# Designing a minibinder for a thioredoxin-like surface

The binder covers a patch of hydrophobic side chains and exposed loop backbone, bordered by helices and some charged residues. The target is a thioredoxin-like fold domain-containing protein from Bacillota, and the sequence may represent just one domain.

Target sequence: MSEKLVVDILTLDAVQCAACQYMLEAVTALPENVRQHIQYKEWNIKGPEGINKFLEYKARVLPTIVINGDIVFESIIPMYEELLDALAARAPDVLKTEIEKVRTTE

Starting minibinder, 74 residues: QQEDDEEREYYRQYYEVLSRLLRNMEERYDEIIRAIRRGRPGSYEARAQLENMAEQLKLLREFLDEIREYLEQQ

Backbone model:
Amino acid sequence: MSEKLVVDILTLDAVQCAACQYMLEAVTALPENVRQHIQYKEWNIKGPEGINKFLEYKARVLPTIVINGDIVFESIIPMYEELLDALAARAPDVLKTEIEKVRTTE
Amino acid sequence: QQEDDEEREYYRQYYEVLSRLLRNMEERYDEIIRAIRRGRPGSYEARAQLENMAEQLKLLREFLDEIREYLEQQ
């Protein structure tokens, strides 16, 4: 059974749209065999669903990146390698190996 | 009347959430300033982050003021 990586970004609306674009591009750049197991969603706090997620995850600042229910990055958007580390740390073993391949230089 | 009371209660709760967010972001802003003063590498990007955070804080304060004005009227 493959388990998914659920990635949520919580944002304040218009000011942080560029950060959301960065995250979308970073996730989209992953190999298809990894990307197909990632659920990525943006939640902004100007909407009721975003407020509910903010409270559900017990977030404190924005932007906040949540992976599989864990707050991983607060008030910053990570560099690509930091994002890969965070994904690999929480991925099932088979996906972890594939993510680490993205990270190795060549 | 009943609908107005429910709407006001929603915005009151929303105001409390945003107020906590504001305080937390102000604290984070101060932490970054202190890190820059200690000479952390990457000061160029840290300054850009601070300018963006300052703009976010300004917009958030303005938003909170609007909500407060709504809540103080009838």

Binder helix 1 initially runs across target I45, I51, F54 and the R60 to L62 loop, while helix 2 reaches target K46 and S75. Every structure and every judgment about binding here comes from computation, with no experimental measurement behind it. Each round modifies the current lead, the best design so far, and substitutions carry forward only when they produce a new lead.

## Round 1: L21F, N24Q, F63D

Together, L21F, N24Q and F63D are predicted to be very harmful. In the starting design, binder L21 sits against target F54, V61 and L62, binder N24 hydrogen-bonds to the target R60 backbone, and binder F63 rests on target K46. The variant has no reliable pose, so the damage cannot be traced to one substitution.

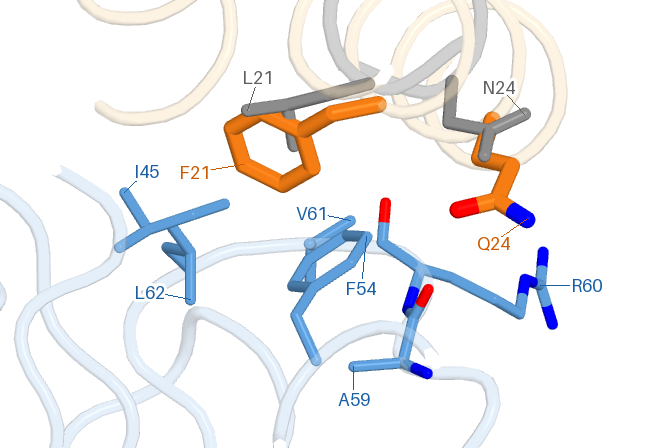
L21F and N24Q, with old side chains in gray, new ones in orange, and target residues including F54, R60, V61 and L62 in blue. In every panel, a dashed line is a polar contact in that particular model; the text counts only contacts that most of the models share.

## Round 2: M25Q

M25Q is predicted to be helpful and gives a new lead. On helix 1, glutamine keeps methionine's contact with target V61, reaches target L62 and hydrogen-bonds to its backbone. An amide plausibly suits a loop that exposes polar backbone beside hydrophobic side chains. Elsewhere, binder I32 meets target I76, and binder Q49 bonds to the target I77 backbone.

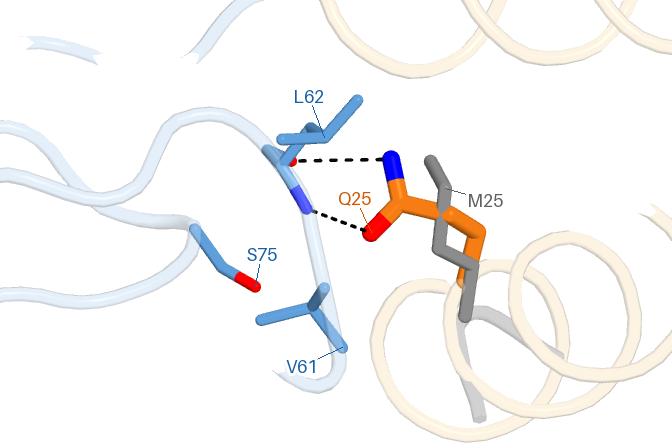
M25Q beside target V61, L62 and S75.

## Round 3: Q49R

On its own, Q49R is predicted to be severely harmful. Binder Q49, on helix 2, lies against target I76 and I77 and bonds to the I77 backbone. With arginine, the complex cannot be modelled confidently. The longer, charged side chain may fit poorly in this particular arrangement of the interface.

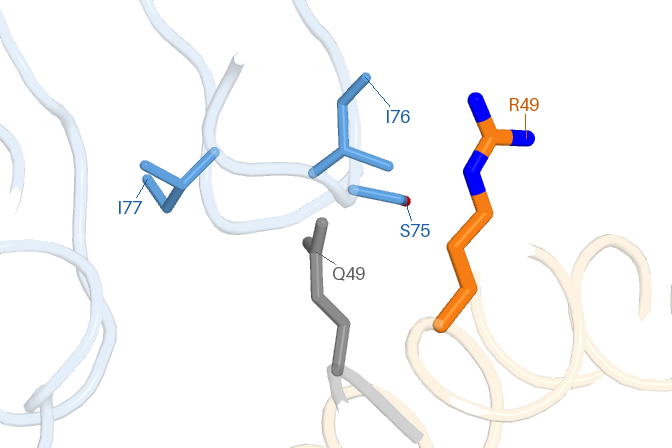
Q49R near target S75, I76 and I77.

## Round 4: Y14Q, L21W, L60A

The combination of Y14Q, L21W and L60A is predicted to be very harmful. In the current lead, binder Y14 engages target I45 and I51, binder L21 fits against target F54, V61 and L62, and binder L60 touches target L12. No dependable pose emerges afterward. Crowding by tryptophan and lost packing at the other sites are both possible causes.

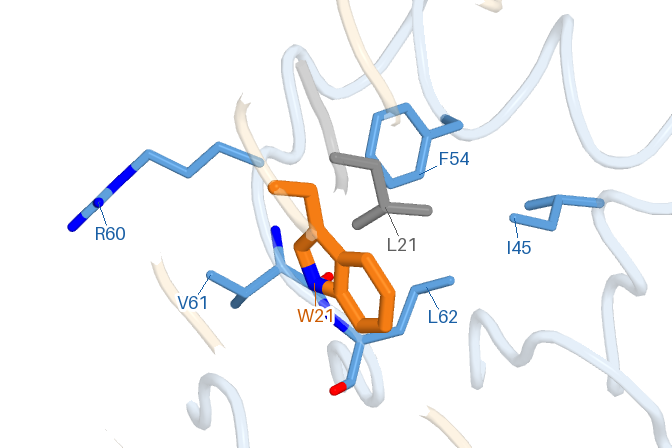
L21W among target I45, F54, V61 and L62.

## Round 5: Y44W, Q56I, L60W

Y44W, Q56I and L60W are predicted to be helpful as a set, and all enter the current lead. On helix 2, binder Q56 only grazes the target, whereas I56 settles against target C17 and L62. Binder W60 keeps leucine's contact with target L12 and extends to I45, F54 and L62. Binder position 44 makes no lasting contact either way.

The pose shifts, and binder L21 leaves target V61 and L62. Fuller coverage of the hydrophobic patch is a likely explanation for the gain, though no substitution is isolated.

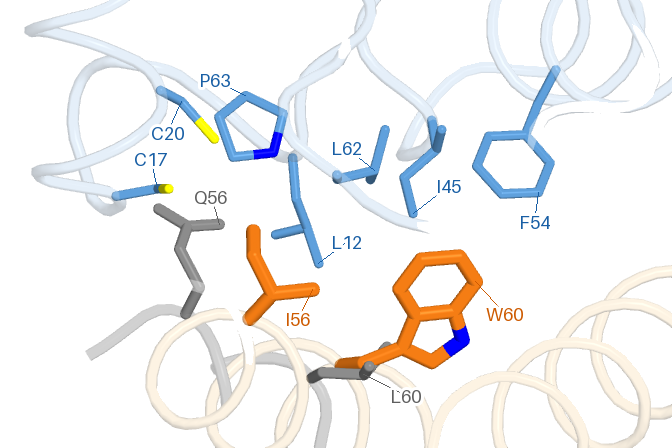
Q56I and L60W with target L12, C17, I45, F54 and L62.

## Round 6: I56V

I56V is predicted to be harmless but brings no gain, so the current lead keeps isoleucine. Valine still touches target L62 and exchanges target C17 for L12, while binder W60 loses target F54. Either branched hydrophobic residue appears to serve here.

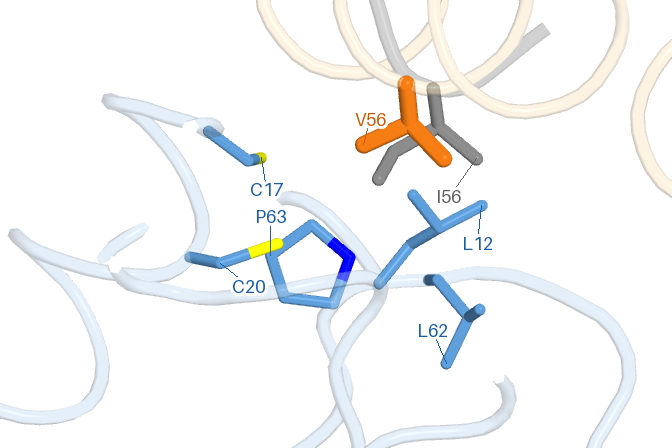
I56V next to target L12, C17 and L62.

## Round 7: R28E, I56H, W60L

The prediction for R28E, I56H and W60L is a harmful result. Binder position 28 loses its salt bridge to target E74, and binder L60 reaches only target L12 in a shifted pose. Binder H56 keeps its packing and adds a hydrogen bond to the target L62 backbone, which apparently cannot offset the missing tryptophan and salt bridge.

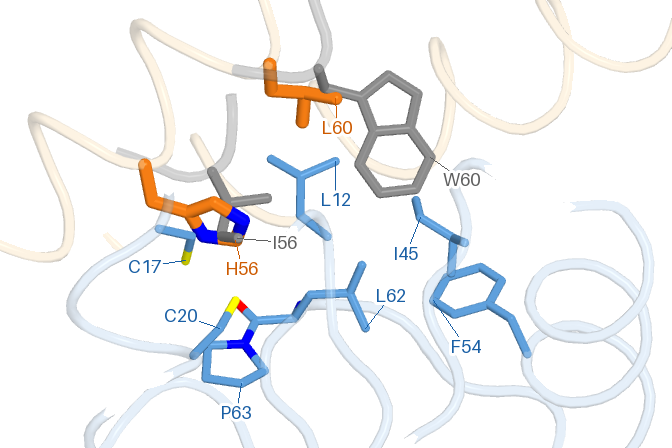
I56H and W60L against target L12, C17, I45, F54 and L62.

## Round 8: Y14E, L21I, Q49R

Taken together, Y14E, L21I and Q49R are predicted to be harmless, leaving the current lead in place. Binder E14 gives up tyrosine's contacts with target I45, K46 and I51, and binder I21 retains target F54 but not L55. Binder R49 preserves the bond that glutamine now makes to the target E74 backbone. The contrast with round 3 suggests that the shifted pose accommodates arginine, although the accompanying substitutions could also matter.

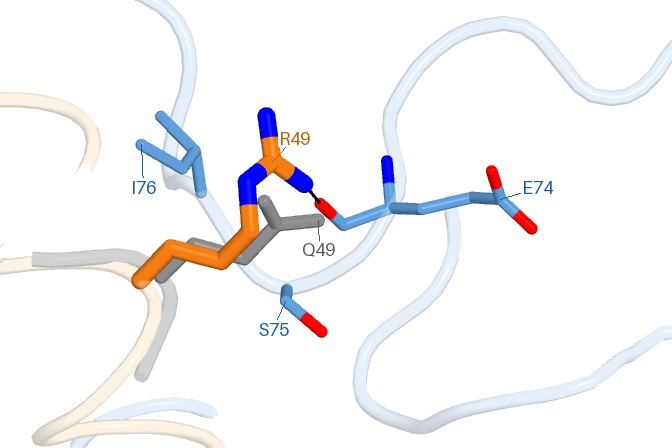
Q49R alongside target E74, S75 and I76.

## Round 9: Y14R, Q49N, E55P

Y14R, Q49N and E55P are predicted to be strongly harmful. Binder R14 stays on target I51 without tyrosine's backbone bonds, and binder N49 bonds to target S75 instead of E74. Binder E55 normally accepts hydrogen bonds from the backbone of target A18 and A19, at the start of a helix. Proline loses these and may also distort binder helix 2, making it a plausible main cause.

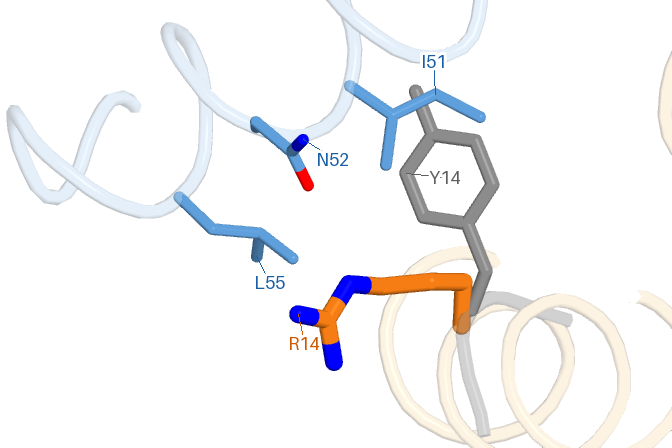
Y14R near target I51, N52 and L55, with the old binder superimposed on the new pose.

## Round 10: Y10V, A48S, E55D

Combining Y10V, A48S and E55D is predicted to be harmful. Binder V10 loses tyrosine's contact with target P48, and binder position 48 has no stable contact before or after. Binder D55 keeps the negative charge yet disengages from target C17, A18 and A19. Aspartate is one methylene shorter than glutamate, so reach may matter as well as charge.

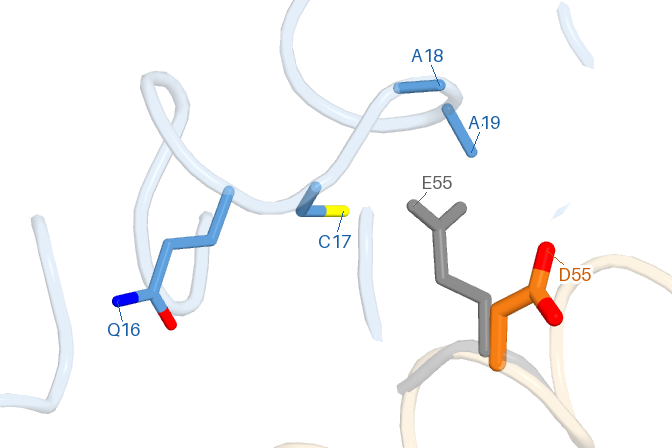
E55D beside target Q16, C17, A18 and A19.

## Round 11: Y14D, L21D, F63Y

A very harmful effect is predicted for Y14D, L21D and F63Y. The variant cannot be placed on the target with confidence. In the current lead, binder Y14 covers target I51, binder L21 covers target F54 and L55, and binder F63 meets target K46. Pressing carboxylates against the hydrophobic part of this surface would probably carry a high desolvation cost.

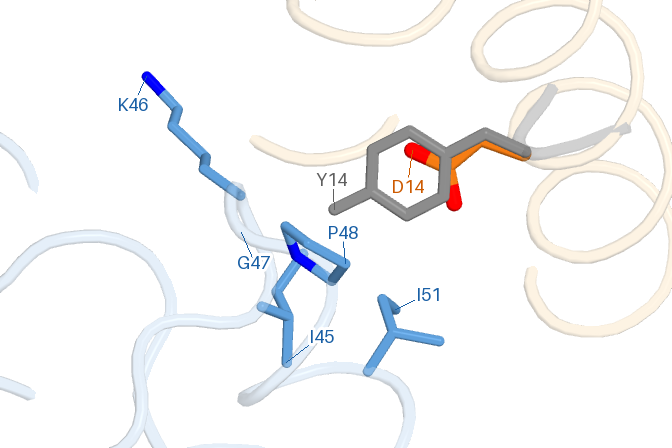
Y14D near target I45, K46 and I51, with the variant superimposed on the earlier pose.

## Round 12: Y10F, Y14A, W44F

Y10F, Y14A and W44F are predicted to be harmless overall and are not carried forward. Binder A14 loses the backbone bonds but still touches target I51, while binder F10 spreads over target P48, I51 and N52. Binder Y11 also reaches target I51, and binder position 44 remains unengaged. Neighboring aromatic rings may be compensating for the lost tyrosine.

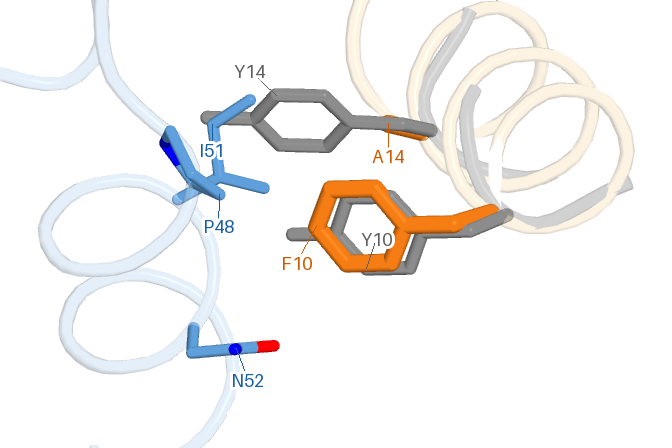
Y14A and Y10F by target P48, I51 and N52, with the old binder overlaid on the new pose.

## Round 13: L18R, L21A, E45D

As a group, L18R, L21A and E45D are predicted to be harmful. Binder R18 keeps target I51 and adds a bond to the target I45 backbone, but binder A21 loses target L55. Binder D45 only brushes target M79, and binder Q49 loses its hold on target E74 and S75. New hydrogen bonds, including those from binder Q25, seem insufficient to cover these losses.

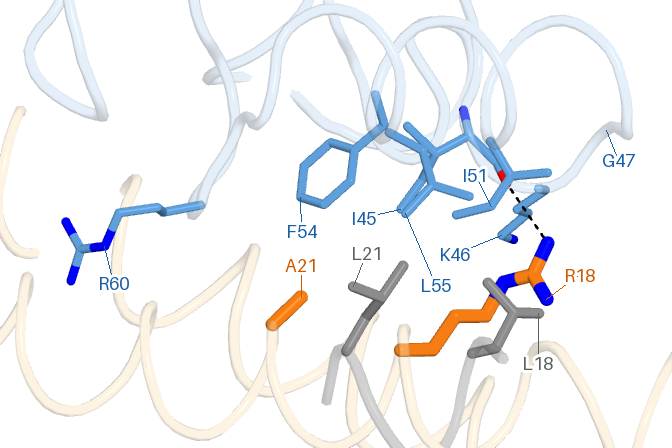
L18R and L21A with target I45, I51, F54 and L55.

## Round 14: Q25I, Q49R, L59A

Q25I, Q49R and L59A are predicted to be severely harmful. No trustworthy pose results. Isoleucine removes the binder's amide beside target V61, and alanine removes a leucine that covers target L12, Q16 and C17. Because round 8 tolerates Q49R in the same lead, the other substitutions are the likelier suspects.

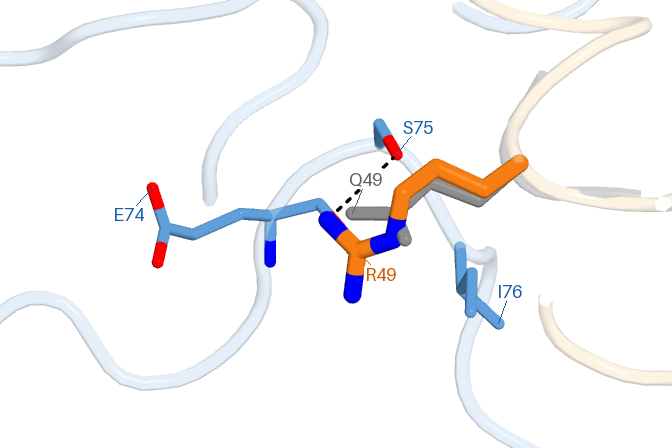
Q49R shown with target E74, S75 and I76.

## Round 15: Q13H, E45R, Q49R

The set Q13H, E45R and Q49R is predicted to be helpful and becomes part of the current lead. Binder E45 sits near the similarly charged target E82, and arginine turns that pairing into a salt bridge. Binder R49 maintains the bond to the target E74 backbone, while binder position 13 has no persistent contact. The charge reversal is the most natural explanation, though it is not tested alone.

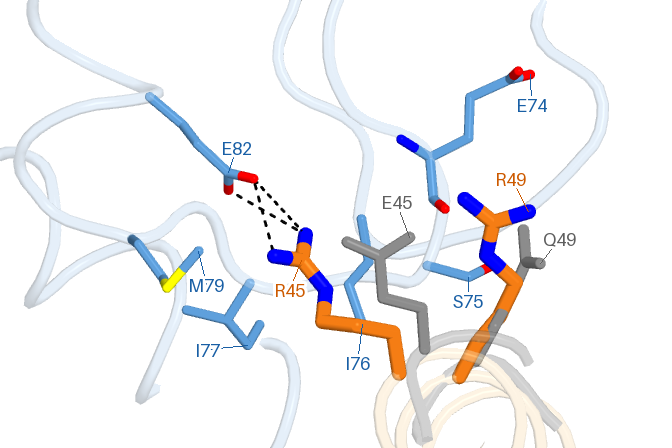
Q49R and E45R near target E74, S75, M79 and E82.

## Round 16: N24G, M53L, F63R

N24G, M53L and F63R are predicted to be very harmful in combination. The variant yields no convincing complex. Binder N24 and M53 have little contact to lose, although glycine could weaken helix 1. Binder F63 lies against target I45 and K46, where arginine would replace a hydrophobic ring with a positive charge beside lysine, probably a poor match.

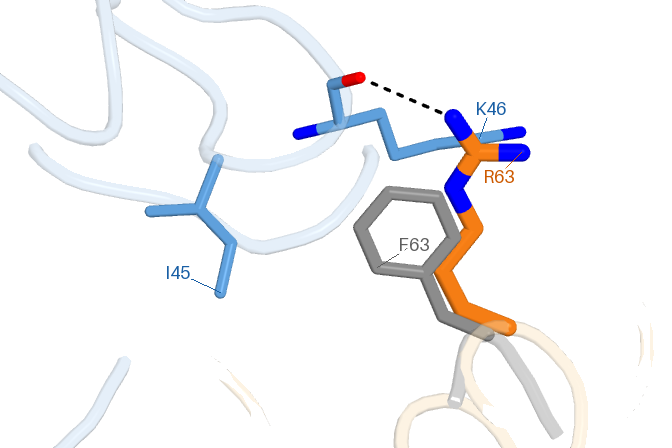
F63R next to target I45 and K46.

## Round 17: R45Y, E55W, F63Q

For R45Y, E55W and F63Q, the predicted effect is strongly harmful. These remove the side chains that pair with target E82, bond to the backbone of target A18 and A19, and cover target I45 and K46, respectively. With the new pose uncertain, their contributions cannot be separated.

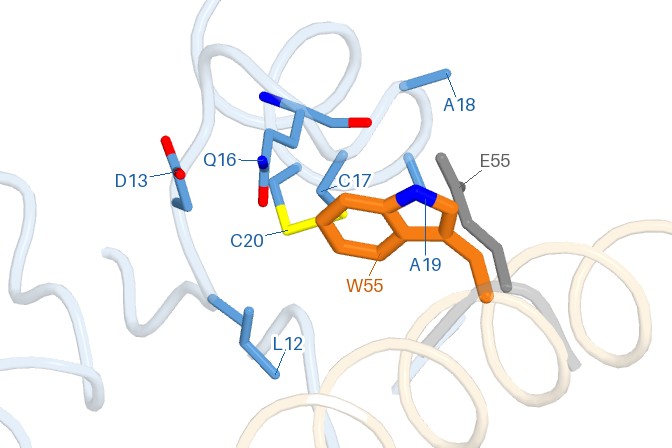
E55W near target C17, A18 and A19, with the variant overlaid on the earlier pose.

## Round 18: L21I, R28E, E55I

L21I, R28E and E55I are predicted to be harmful. Binder E28 replaces a like-charge pairing with a salt bridge to target R60. However, binder I21 loses target L55, and binder I55 cannot make glutamate's bonds to target A18 and A19. Since round 8 tolerates L21I, losing the glutamate may be what outweighs the new charge pair.

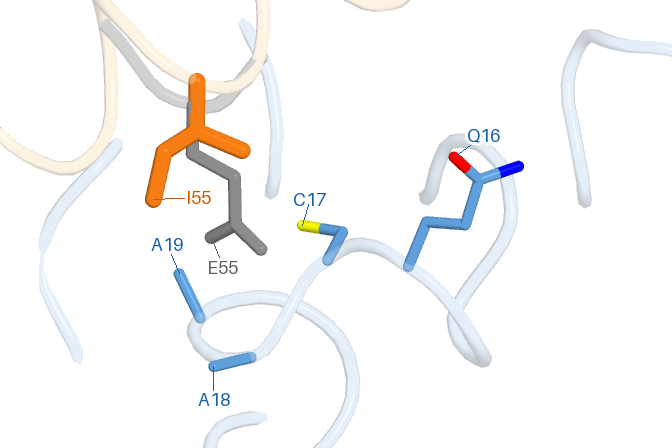
E55I beside target Q16, C17, A18 and A19.

## Round 19: Y10F, Y14D, R45Q

Introducing Y10F, Y14D and R45Q is predicted to be harmful. Binder position 10 has little contact to begin with, and binder D14 still touches target I51. Binder Q45 gives up the salt bridge to target E82. That loss, the acid beside a hydrophobic residue, or both could account for the decline.

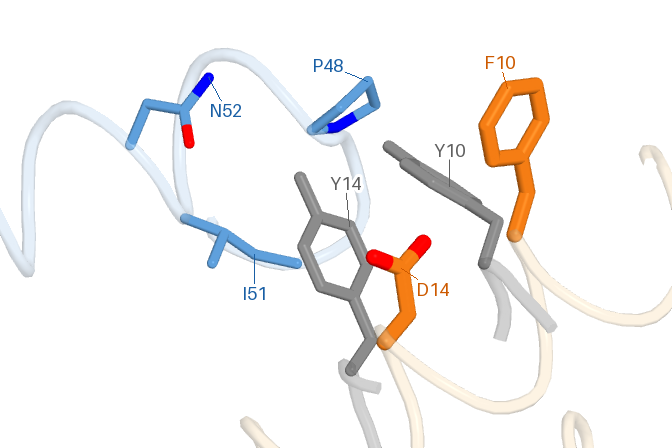
Y14D and Y10F near target P48, I51 and N52.

## What this target wants from a binder

The best design is the lead from round 15, predicted to bind far better than the start. It carries Q13H, M25Q, Y44W, E45R, Q49R, Q56I and L60W.

Final sequence: QQEDDEEREYYRHYYEVLSRLLRNQEERYDEIIRAIRRGRPGSWRARARLENMAEILKLWREFLDEIREYLEQQ

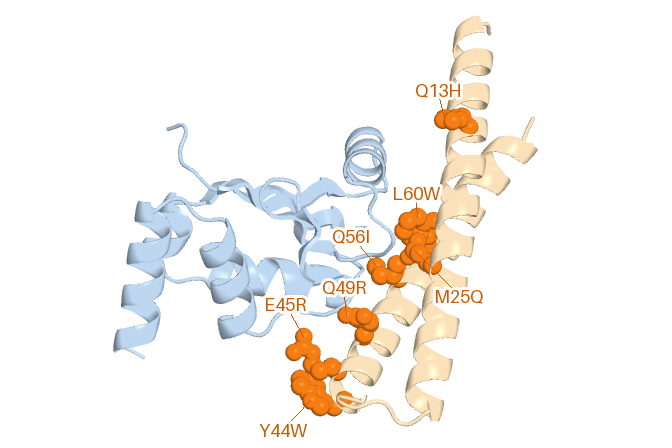
The whole final complex, with the target in pale blue, the binder in pale orange and side chains that differ from the start as orange spheres.

The predictions favor a hydrophobic center on binder helix 2: isoleucine or valine at 56, leucine at 59, tryptophan at 60 and phenylalanine at 63. Together these cover the patch around target L12, C17, I45, F54 and L62. On helix 1, binder V17, L18 and L21 extend that coverage over target I51, F54 and L55, while binder position 14 is more forgiving in some combinations.

Around this center, the predictions favor polar side chains with enough reach: binder Q25 beside target V61, binder E55 at the backbone of target A18 and A19, and binder R45 opposite target E82. Binder N52 bonds to the target S75 backbone but is never varied. Binder position 49 can reach the target E74 backbone with glutamine or arginine, though arginine's fit depends on context.

The predictions disfavor variants that replace binder E55 or F63, shrink L59 or W60, or put an aromatic, acidic or very small residue at 21. These warnings come from combined substitutions, so each is tentative. An added hydrogen bond or salt bridge is no assurance of better predicted binding when established packing or backbone contacts are lost along with it.